# Substitutions in an antibody Fv against a helix-turn-helix regulator

The target was a helix-turn-helix transcriptional regulator from Actinomycetota.

Target sequence: MSTAEPITCCAPLDQPVLSAEEAVATAELFKALGDPARVRIVNRLATAGAPVCICDLNGPLGLAQPTVSHHMKKLVDAGLVEREQRGKWAFFSLKRDAVETLAVVADLKGACC

Starting Fv, with VH and VL each numbered sequentially: VH: QVQLQESGPGLVKPSETLSLTCTVSGFSVRVGDVHWVRQAPGKGLEWLGVIYTDGSADYNTPFTSRLTISVDTSKNQFSLKLSSVTAADTAVYYCARLVNSYGAHWGQGTLVTVSS VL: EIVLTQSPDFQSVTPKEKVTITCRASQSVSNDRHWYQQKPDQSPKLLIKHASTLESGIPSRFSGSGSGTDFTLTINSLEAEDAATYYCQQDSSLPSTFGQGTKLEIK

Predicted complex (target, then binder):
Amino acid sequence: MSTAEPITCCAPLDQPVLSAEEAVATAELFKALGDPARVRIVNRLATAGAPVCICDLNGPLGLAQPTVSHHMKKLVDAGLVEREQRGKWAFFSLKRDAVETLAVVADLKGACC
Amino acid sequence: QVQLQESGPGLVKPSETLSLTCTVSGFSVRVGDVHWVRQAPGKGLEWLGVIYTDGSADYNTPFTSRLTISVDTSKNQFSLKLSSVTAADTAVYYCARLVNSYGAHWGQGTLVTVSS
Amino acid sequence: EIVLTQSPDFQSVTPKEKVTITCRASQSVSNDRHWYQQKPDQSPKLLIKHASTLESGIPSRFSGSGSGTDFTLTINSLEAEDAATYYCQQDSSLPSTFGQGTKLEIK
Repeated sequence: MSTAEPITCCAPLDQPVLSAEEAVATAELFKALGDPARVRIVNRLATAGAPVCICDLNGPLGLAQPTVSHHMKKLVDAGLVEREQRGKWAFFSLKRDAVETLAVVADLKGACC
Repeated sequence: QVQLQESGPGLVKPSETLSLTCTVSGFSVRVGDVHWVRQAPGKGLEWLGVIYTDGSADYNTPFTSRLTISVDTSKNQFSLKLSSVTAADTAVYYCARLVNSYGAHWGQGTLVTVSS
Repeated sequence: EIVLTQSPDFQSVTPKEKVTITCRASQSVSNDRHWYQQKPDQSPKLLIKHASTLESGIPSRFSGSGSGTDFTLTINSLEAEDAATYYCQQDSSLPSTFGQGTKLEIK
């Protein structure tokens, strides 16, 4: 059959979906989520709808501010969270492209039919 | 029913390494920070450092060159090592979960005396 | 480093009196400031967390207040069992620091 019908559900195994470099970067994102405190921080950032100051996170999380700062630095260094200085306060939000990268790899519920 | 229990030698010679273990129960070492605090006889409380759930640590500035805090997740244990001790390091040593939304939990403390 | 200075260092108190202990920070501290009670040969016991929240199981005669650099522990109607040393703490920034302590004795 010579038609160019796309494979709509499964990609052929010889078709690359991530480069080696993309896999390394994606692995760092998953490593950053491999900690319960960081999962909880990411959950709060995902549901906040706007950038969040650390000063607003420690109470709801039940964590001291230095603990939140420690984990936030890990998330920023991994490329999952963006830091923005607003005067003397720092605000944090999820990086959209990093979240999309995780979503693409983690989308197991729609695995090829 | 969070519990922490310090253990280790009560006497350490000057210039040697003080080594303590904190055994925890009622919580996993993976869900909360553990702090080390000491109290010299008749004196106040001095914060030494914290170990986070990912195994990273931060130390009080005077101790950064001598202090190591670590965790063994398989044993639900934390360790403190303080090298090159002097008489000034004689104190009761505590491991603790400091204040969070569930309160604070301190071990009962263990006295370490630095003496020849 | 945030230095906490308590006042007084020592107080001898009659039962049923109101006692106020103050803690002054060298710079502004967030809501991450707490009060502990310590009796001889015991570990510290949390009384007040996050400035003013009474810890579960602590009698209501204890209360905390204040903001910024100044905060207080109040004991309304002192009981004999309240003879102890009291410490303020901040864990808003590292290193976490404690006040030097206030020893209360019963007359």

All structures and outcomes here came from computed predictions, and none was measured.

## CDR-H2 and CDR-L3

Following VH Asp54Arg, predicted binding was reduced relative to the starting design, the first baseline. In CDR-H2, Asp54 had formed a salt bridge with target Arg38, a hydrogen bond to target His70 and a backbone hydrogen bond to target Asp35, despite lying near that residue's negative charge. The arginine variant could not be placed reliably. A long, positive side chain probably suited the neighbourhood of Arg38 poorly, and Asp54 stayed.

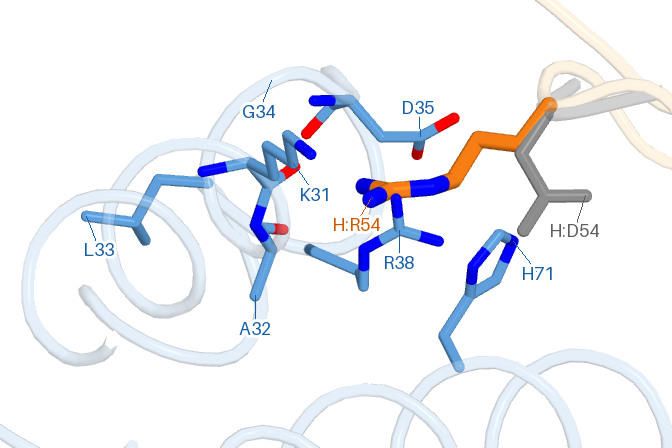
VH Asp54Arg is laid onto the earlier design's pose, with the old side chain gray, the new one orange and target residues, including Asp35, Arg38 and His71, blue. In every panel, a dashed line is a polar contact in that particular model; some don't hold up in repeat predictions, and the text doesn't count them.

The VL Ser92Arg variant outperformed the baseline in predicted binding and was carried forward. Serine at this CDR-L3 position had only grazed target Gln65 and Pro66. Arginine did the same and also brushed target Trp89, while VL Asp32 lost its hydrogen bond to target Asn58. The longer reach may have helped, but such light contacts did not clearly explain the gain.

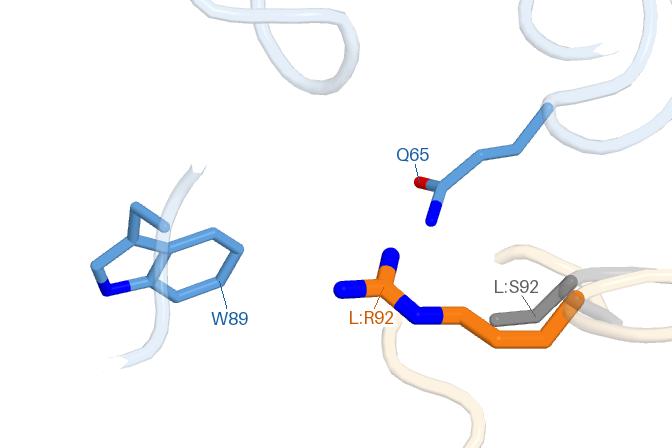
VL Ser92Arg is shown with target Gln65 and Trp89.

In the presence of VH Tyr52Thr, modelled binding appeared greatly diminished. The CDR-H2 tyrosine had rested against target Thr67 and His70, and with threonine no dependable binding arrangement emerged. A small, branched side chain presumably could not cover the surface that the broad aromatic ring had covered, so the tyrosine was kept.

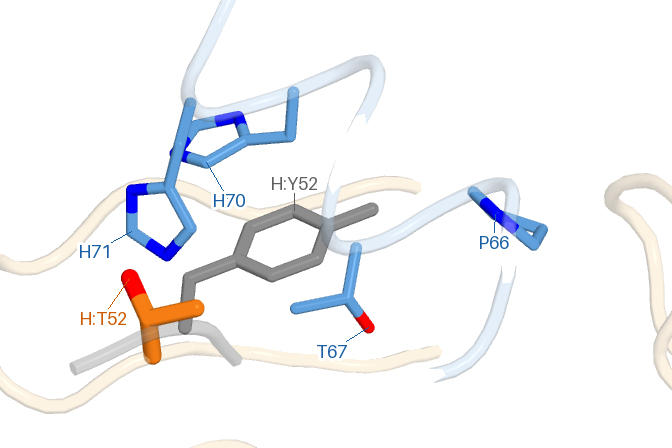
VH Tyr52Thr is overlaid on the earlier pose beside target Pro66, Thr67, His70 and His71.

Predicted binding by the VH Tyr52Asn variant trailed that of the baseline, which stayed as it was. Where tyrosine had packed against target Thr67 and His70, asparagine left the placement of the Fv uncertain. An amide can donate and accept hydrogen bonds, as a tyrosine hydroxyl can, so the result suggested that polarity alone was not enough here.

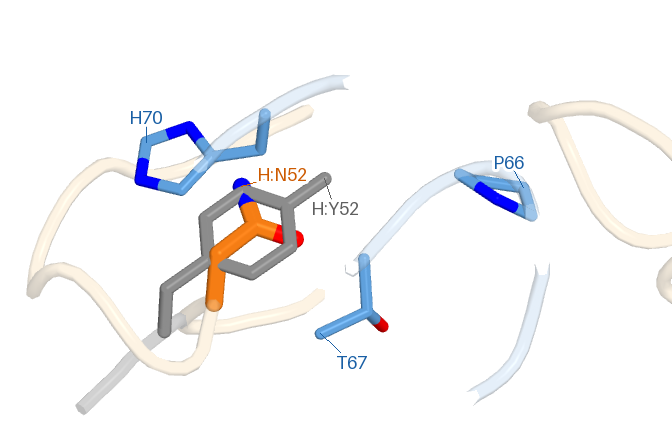
VH Tyr52Asn is overlaid on the earlier pose beside target Pro66, Thr67 and His70.

## CDR-H1 and neighbouring CDR-H2

The sequence containing VH Gly32Asn was predicted to bind more tightly and became the baseline. Neither residue at this CDR-H1 position made a consistent contact with the target. Elsewhere, VH Asp54 gained packing against target His70 and was no longer close to the like charge of target Asp35. Replacing a flexible glycine can restrict a loop's shape, so an indirect effect on CDR-H2 was plausible, though not established.

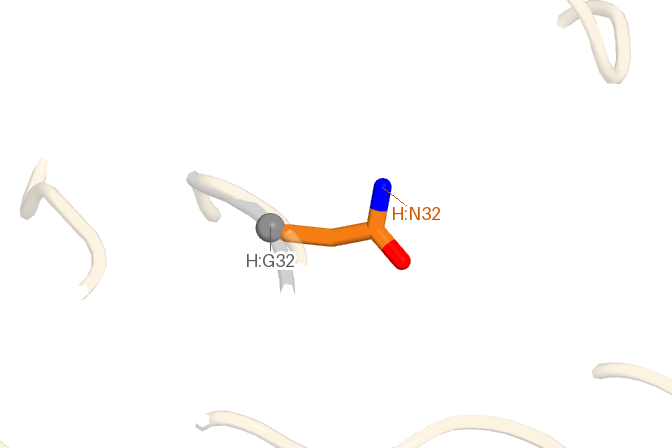
VH Gly32Asn is shown with no target residue near enough to draw.

Following VH Thr53Gln, computed binding was sharply reduced, and the substitution was dropped. Thr53 had hydrogen-bonded to target Asp35, whereas the glutamine variant had no well-defined position on the target. Glutamine can also donate a hydrogen bond, but its polar group sits farther from the backbone. The site probably needed the short reach of the threonine hydroxyl.

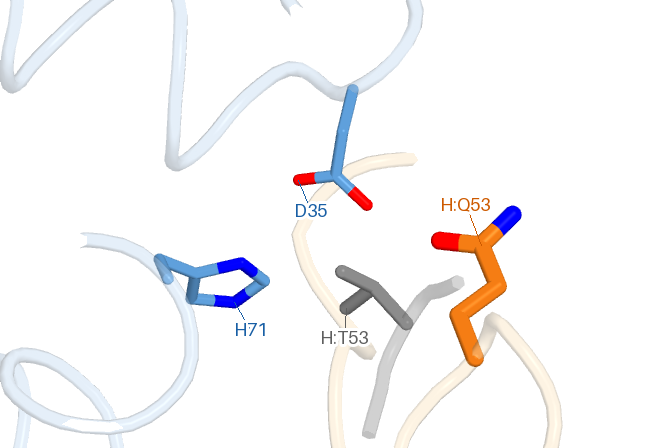
VH Thr53Gln is shown with target Asp35 and His71.

## CDR-L3 along target Ala64 to Pro66

The VL Asp91Val variant underperformed the baseline in predicted binding by a wide margin and was set aside. Asp91 had made only glancing contact with target Ala64, Gln65 and Pro66, yet valine gave no trustworthy model of the complex. Those contacts did not account for so large a loss. One possibility was that valine, which branches right beside the backbone, disturbed the loop's shape.

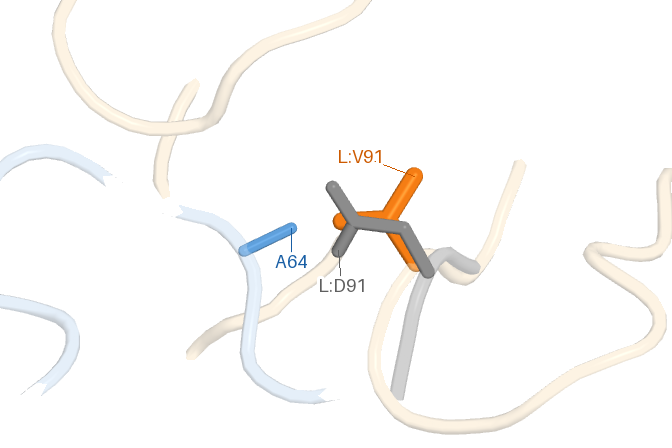
VL Asp91Val is shown with target Ala64.

In the presence of VL Asp91Phe, predicted binding appeared essentially unaffected. Phenylalanine lightly touched target Ala64 and Pro66 but no longer Gln65, and VH Asp54 picked up a backbone hydrogen bond to target Asp35. Since a large, uncharged ring was tolerated, valine's problem more likely lay in its shape than in the missing charge. The baseline retained aspartate.

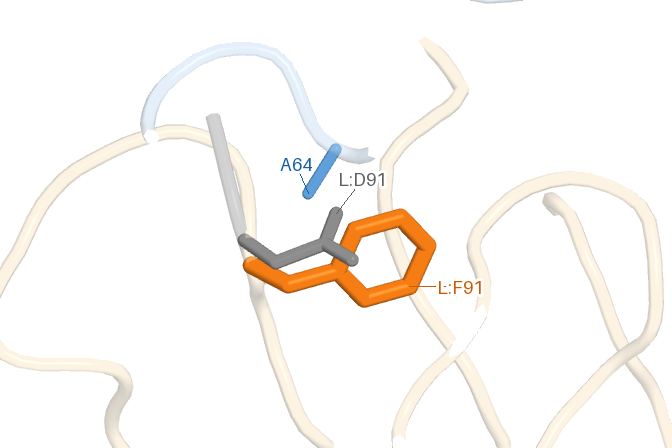
VL Asp91Phe is shown with target Ala64.

Modelled binding by the VL Arg92Thr variant fell behind that of the baseline. In this comparison both residues merely skimmed target Gln65 and Pro66, although with threonine VH Asp54 again lay near the negative charge of target Asp35. Arginine stayed, having ranked above both serine and threonine. Its length or charge may have mattered, but its direct contacts did not show how.

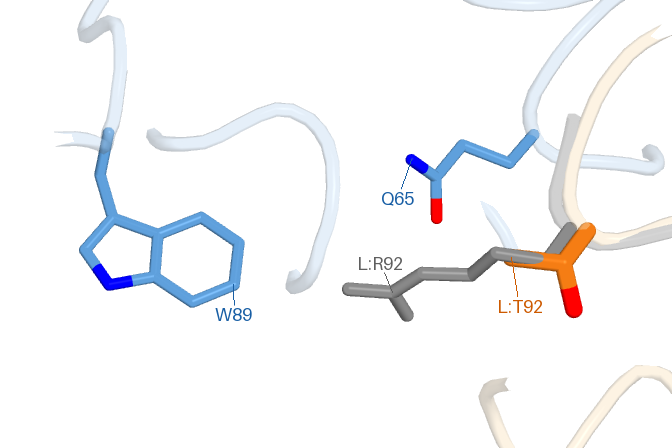
VL Arg92Thr is shown with target Gln65 and Trp89.

## Around the target helix from Pro66 to Lys74

The sequence containing VH Tyr52Asn, now made on the baseline carrying VH Asn32, was predicted to bind far more loosely. The tyrosine's packing against target Thr67 and His70 disappeared, and asparagine hydrogen-bonded to target Lys73 with the Fv in a different pose. The new bond thus belonged to another arrangement altogether and apparently did not make up for the ring. Tyr52 remained.

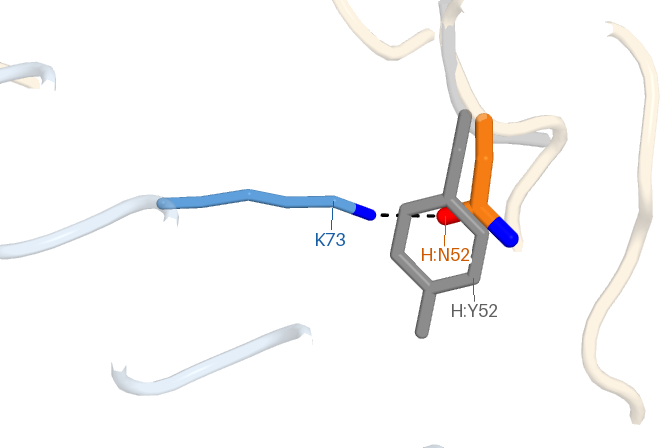
VH Tyr52Asn is shown near target Lys73, with the old binder laid onto the new pose.

Following VL Ser93Ile, predicted binding was about the same, and serine was retained. Both side chains at this CDR-L3 position made only marginal contact with target Pro66. Extra hydrophobic bulk generally helps when it becomes buried against a partner, and this position seemed too peripheral for that.

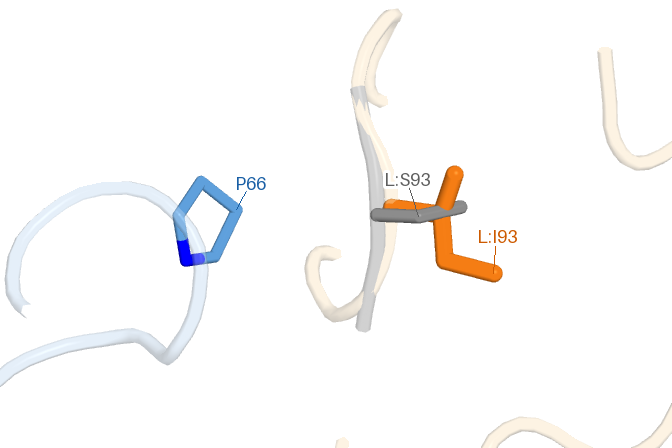
VL Ser93Ile is shown with target Pro66.

The VH Ser56Asp variant outperformed the baseline in computed binding and replaced it. Serine in this part of CDR-H2 had only brushed target His70 and Lys74. Aspartate packed against His70 and formed a salt bridge with Lys74, so the gain probably came from giving that lysine an oppositely charged partner. VH Asp54 was once more close to target Asp35, which suggested that this like-charge approach was a tolerable cost.

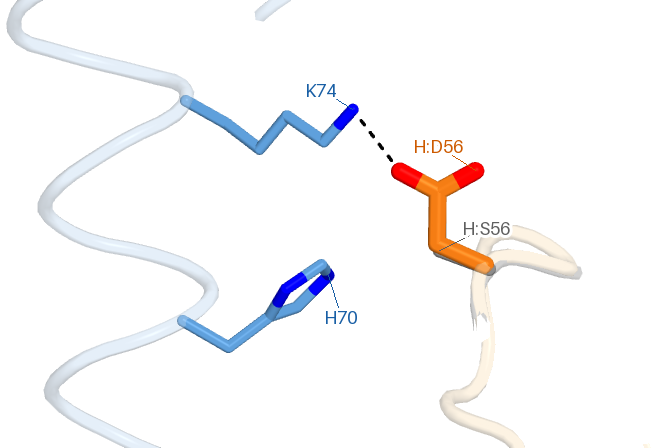
VH Ser56Asp is shown with target His70 and Lys74.

With VH Tyr52Asn introduced into this new baseline, modelled binding appeared severely diminished. Without the ring that had lain against target Thr67 and His70, the Fv found no convincing placement. Having VH Asp56 available to pair with target Lys74 evidently did not make the tyrosine dispensable, and the variant was discarded.

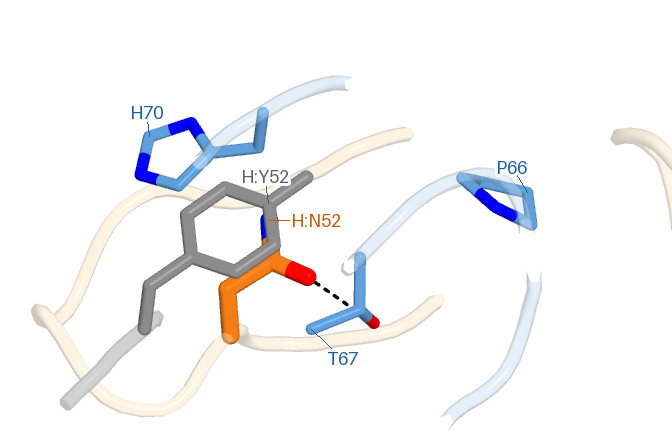
VH Tyr52Asn is shown with target Pro66, Thr67 and His70.

Predicted binding by the VH Tyr52His variant trailed far behind that of the baseline. Histidine preserved the packing against target His70 but lost that against Thr67. VH Asp54 also moved out of range of the like charge on target Asp35, which did not rescue the variant. A smaller, more polar ring seemed unable to span both target residues, so tyrosine was again kept.

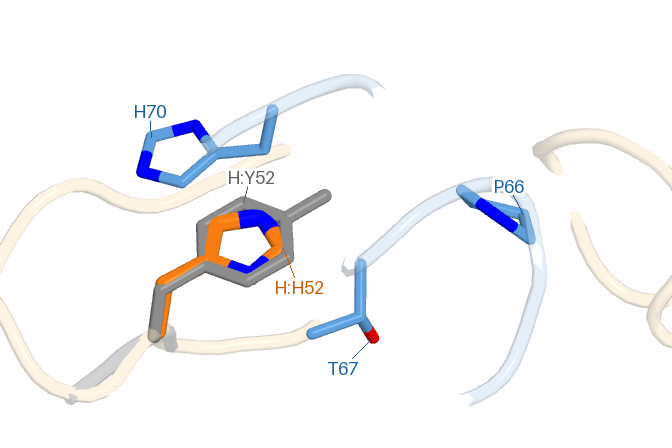
VH Tyr52His is shown with target Pro66, Thr67 and His70.

The sequence containing VH Asp54His was expected to bind much more loosely and was not carried forward. Aspartate had supplied the salt bridge to target Arg38, a backbone hydrogen bond to target Asp35, and both packing and a hydrogen bond with target His70. With histidine, the complex could not be modelled with confidence. As with arginine, added bulk and the loss of negative charge were both plausible causes.

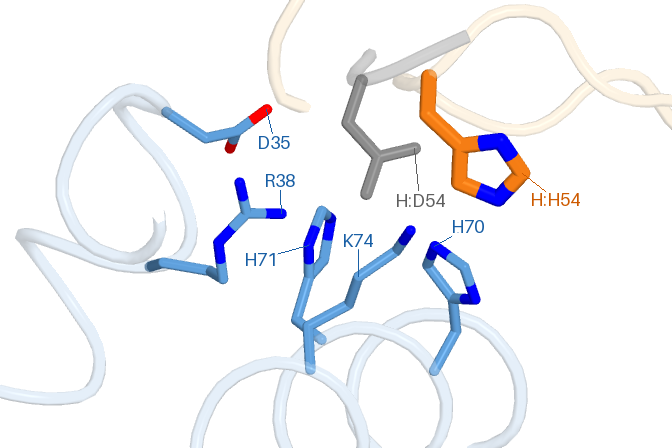
VH Asp54His is shown with target Asp35, Arg38, His70, His71 and Lys74.

## The far end of CDR-L3

Following VL Ser96Tyr, predicted binding was enhanced, and the substitution was kept. Serine had made no lasting contact with the target, whereas tyrosine packed against target Pro66. VL Asp91 also settled against target Ala64. Aromatic rings often pair well with the ring of proline, and the larger side chain probably filled space that serine could not reach.

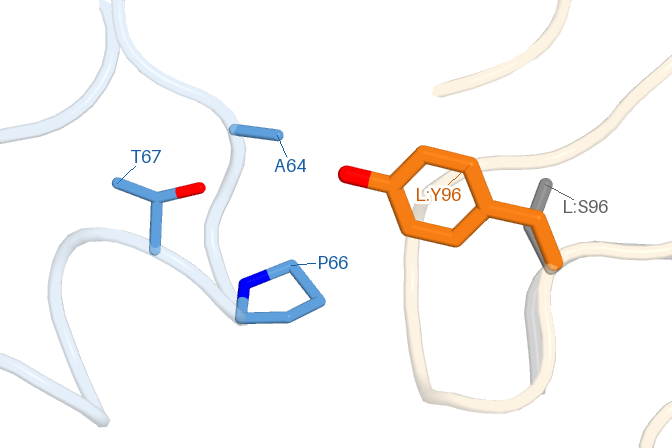
VL Ser96Tyr is shown with target Ala64, Pro66 and Thr67.

## The interface as a whole

The best design overall carried VH Gly32Asn + VH Ser56Asp + VL Ser92Arg + VL Ser96Tyr. Its predicted binding was far better than that of the start, and its interface was modelled with confidence.

Final sequences: VH: QVQLQESGPGLVKPSETLSLTCTVSGFSVRVNDVHWVRQAPGKGLEWLGVIYTDGDADYNTPFTSRLTISVDTSKNQFSLKLSSVTAADTAVYYCARLVNSYGAHWGQGTLVTVSS VL: EIVLTQSPDFQSVTPKEKVTITCRASQSVSNDRHWYQQKPDQSPKLLIKHASTLESGIPSRFSGSGSGTDFTLTINSLEAEDAATYYCQQDRSLPYTFGQGTKLEIK

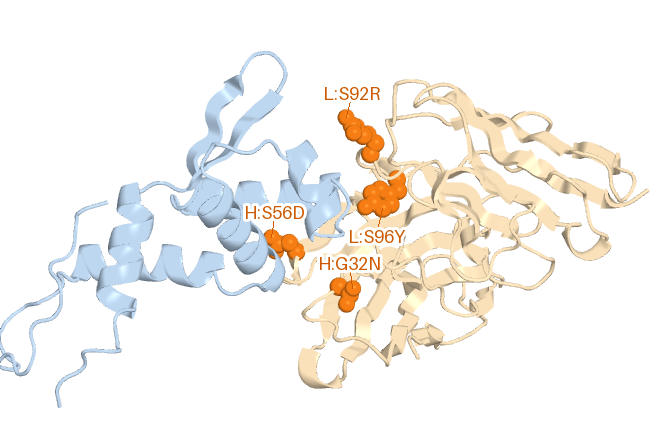
The whole final complex is shown with the target pale blue, the binder pale orange and the side chains that differ from the start as orange spheres.

The predictions favored an interface built around CDR-H2. That meant tyrosine at VH 52 to span target Thr67 and His70, and a short hydrogen-bonding side chain, threonine, at VH 53 for target Asp35. Aspartates at VH 54 and VH 56 paired with target Arg38 and Lys74, respectively, and both lay against His70. In CDR-H1, VH Val31 packed against target Pro36 and VH Asp33 hydrogen-bonded to target Thr67, although neither position was varied.

On the VL side, the predictions favored enclosing target Pro66 with an aromatic ring at VL 96 alongside VL Leu94, while VL Asp91 met target Ala64. They also preferred arginine at VL 92 and asparagine at VH 32, for reasons the contacts left unclear. Phenylalanine at VL 91 and isoleucine at VL 93 were tolerated but added nothing.

By these predictions, the substitutions to avoid were smaller residues at VH 52, even histidine, the longer glutamine at VH 53, arginine or histidine in place of the acid at VH 54, valine at VL 91 and a short hydroxyl side chain at VL 92.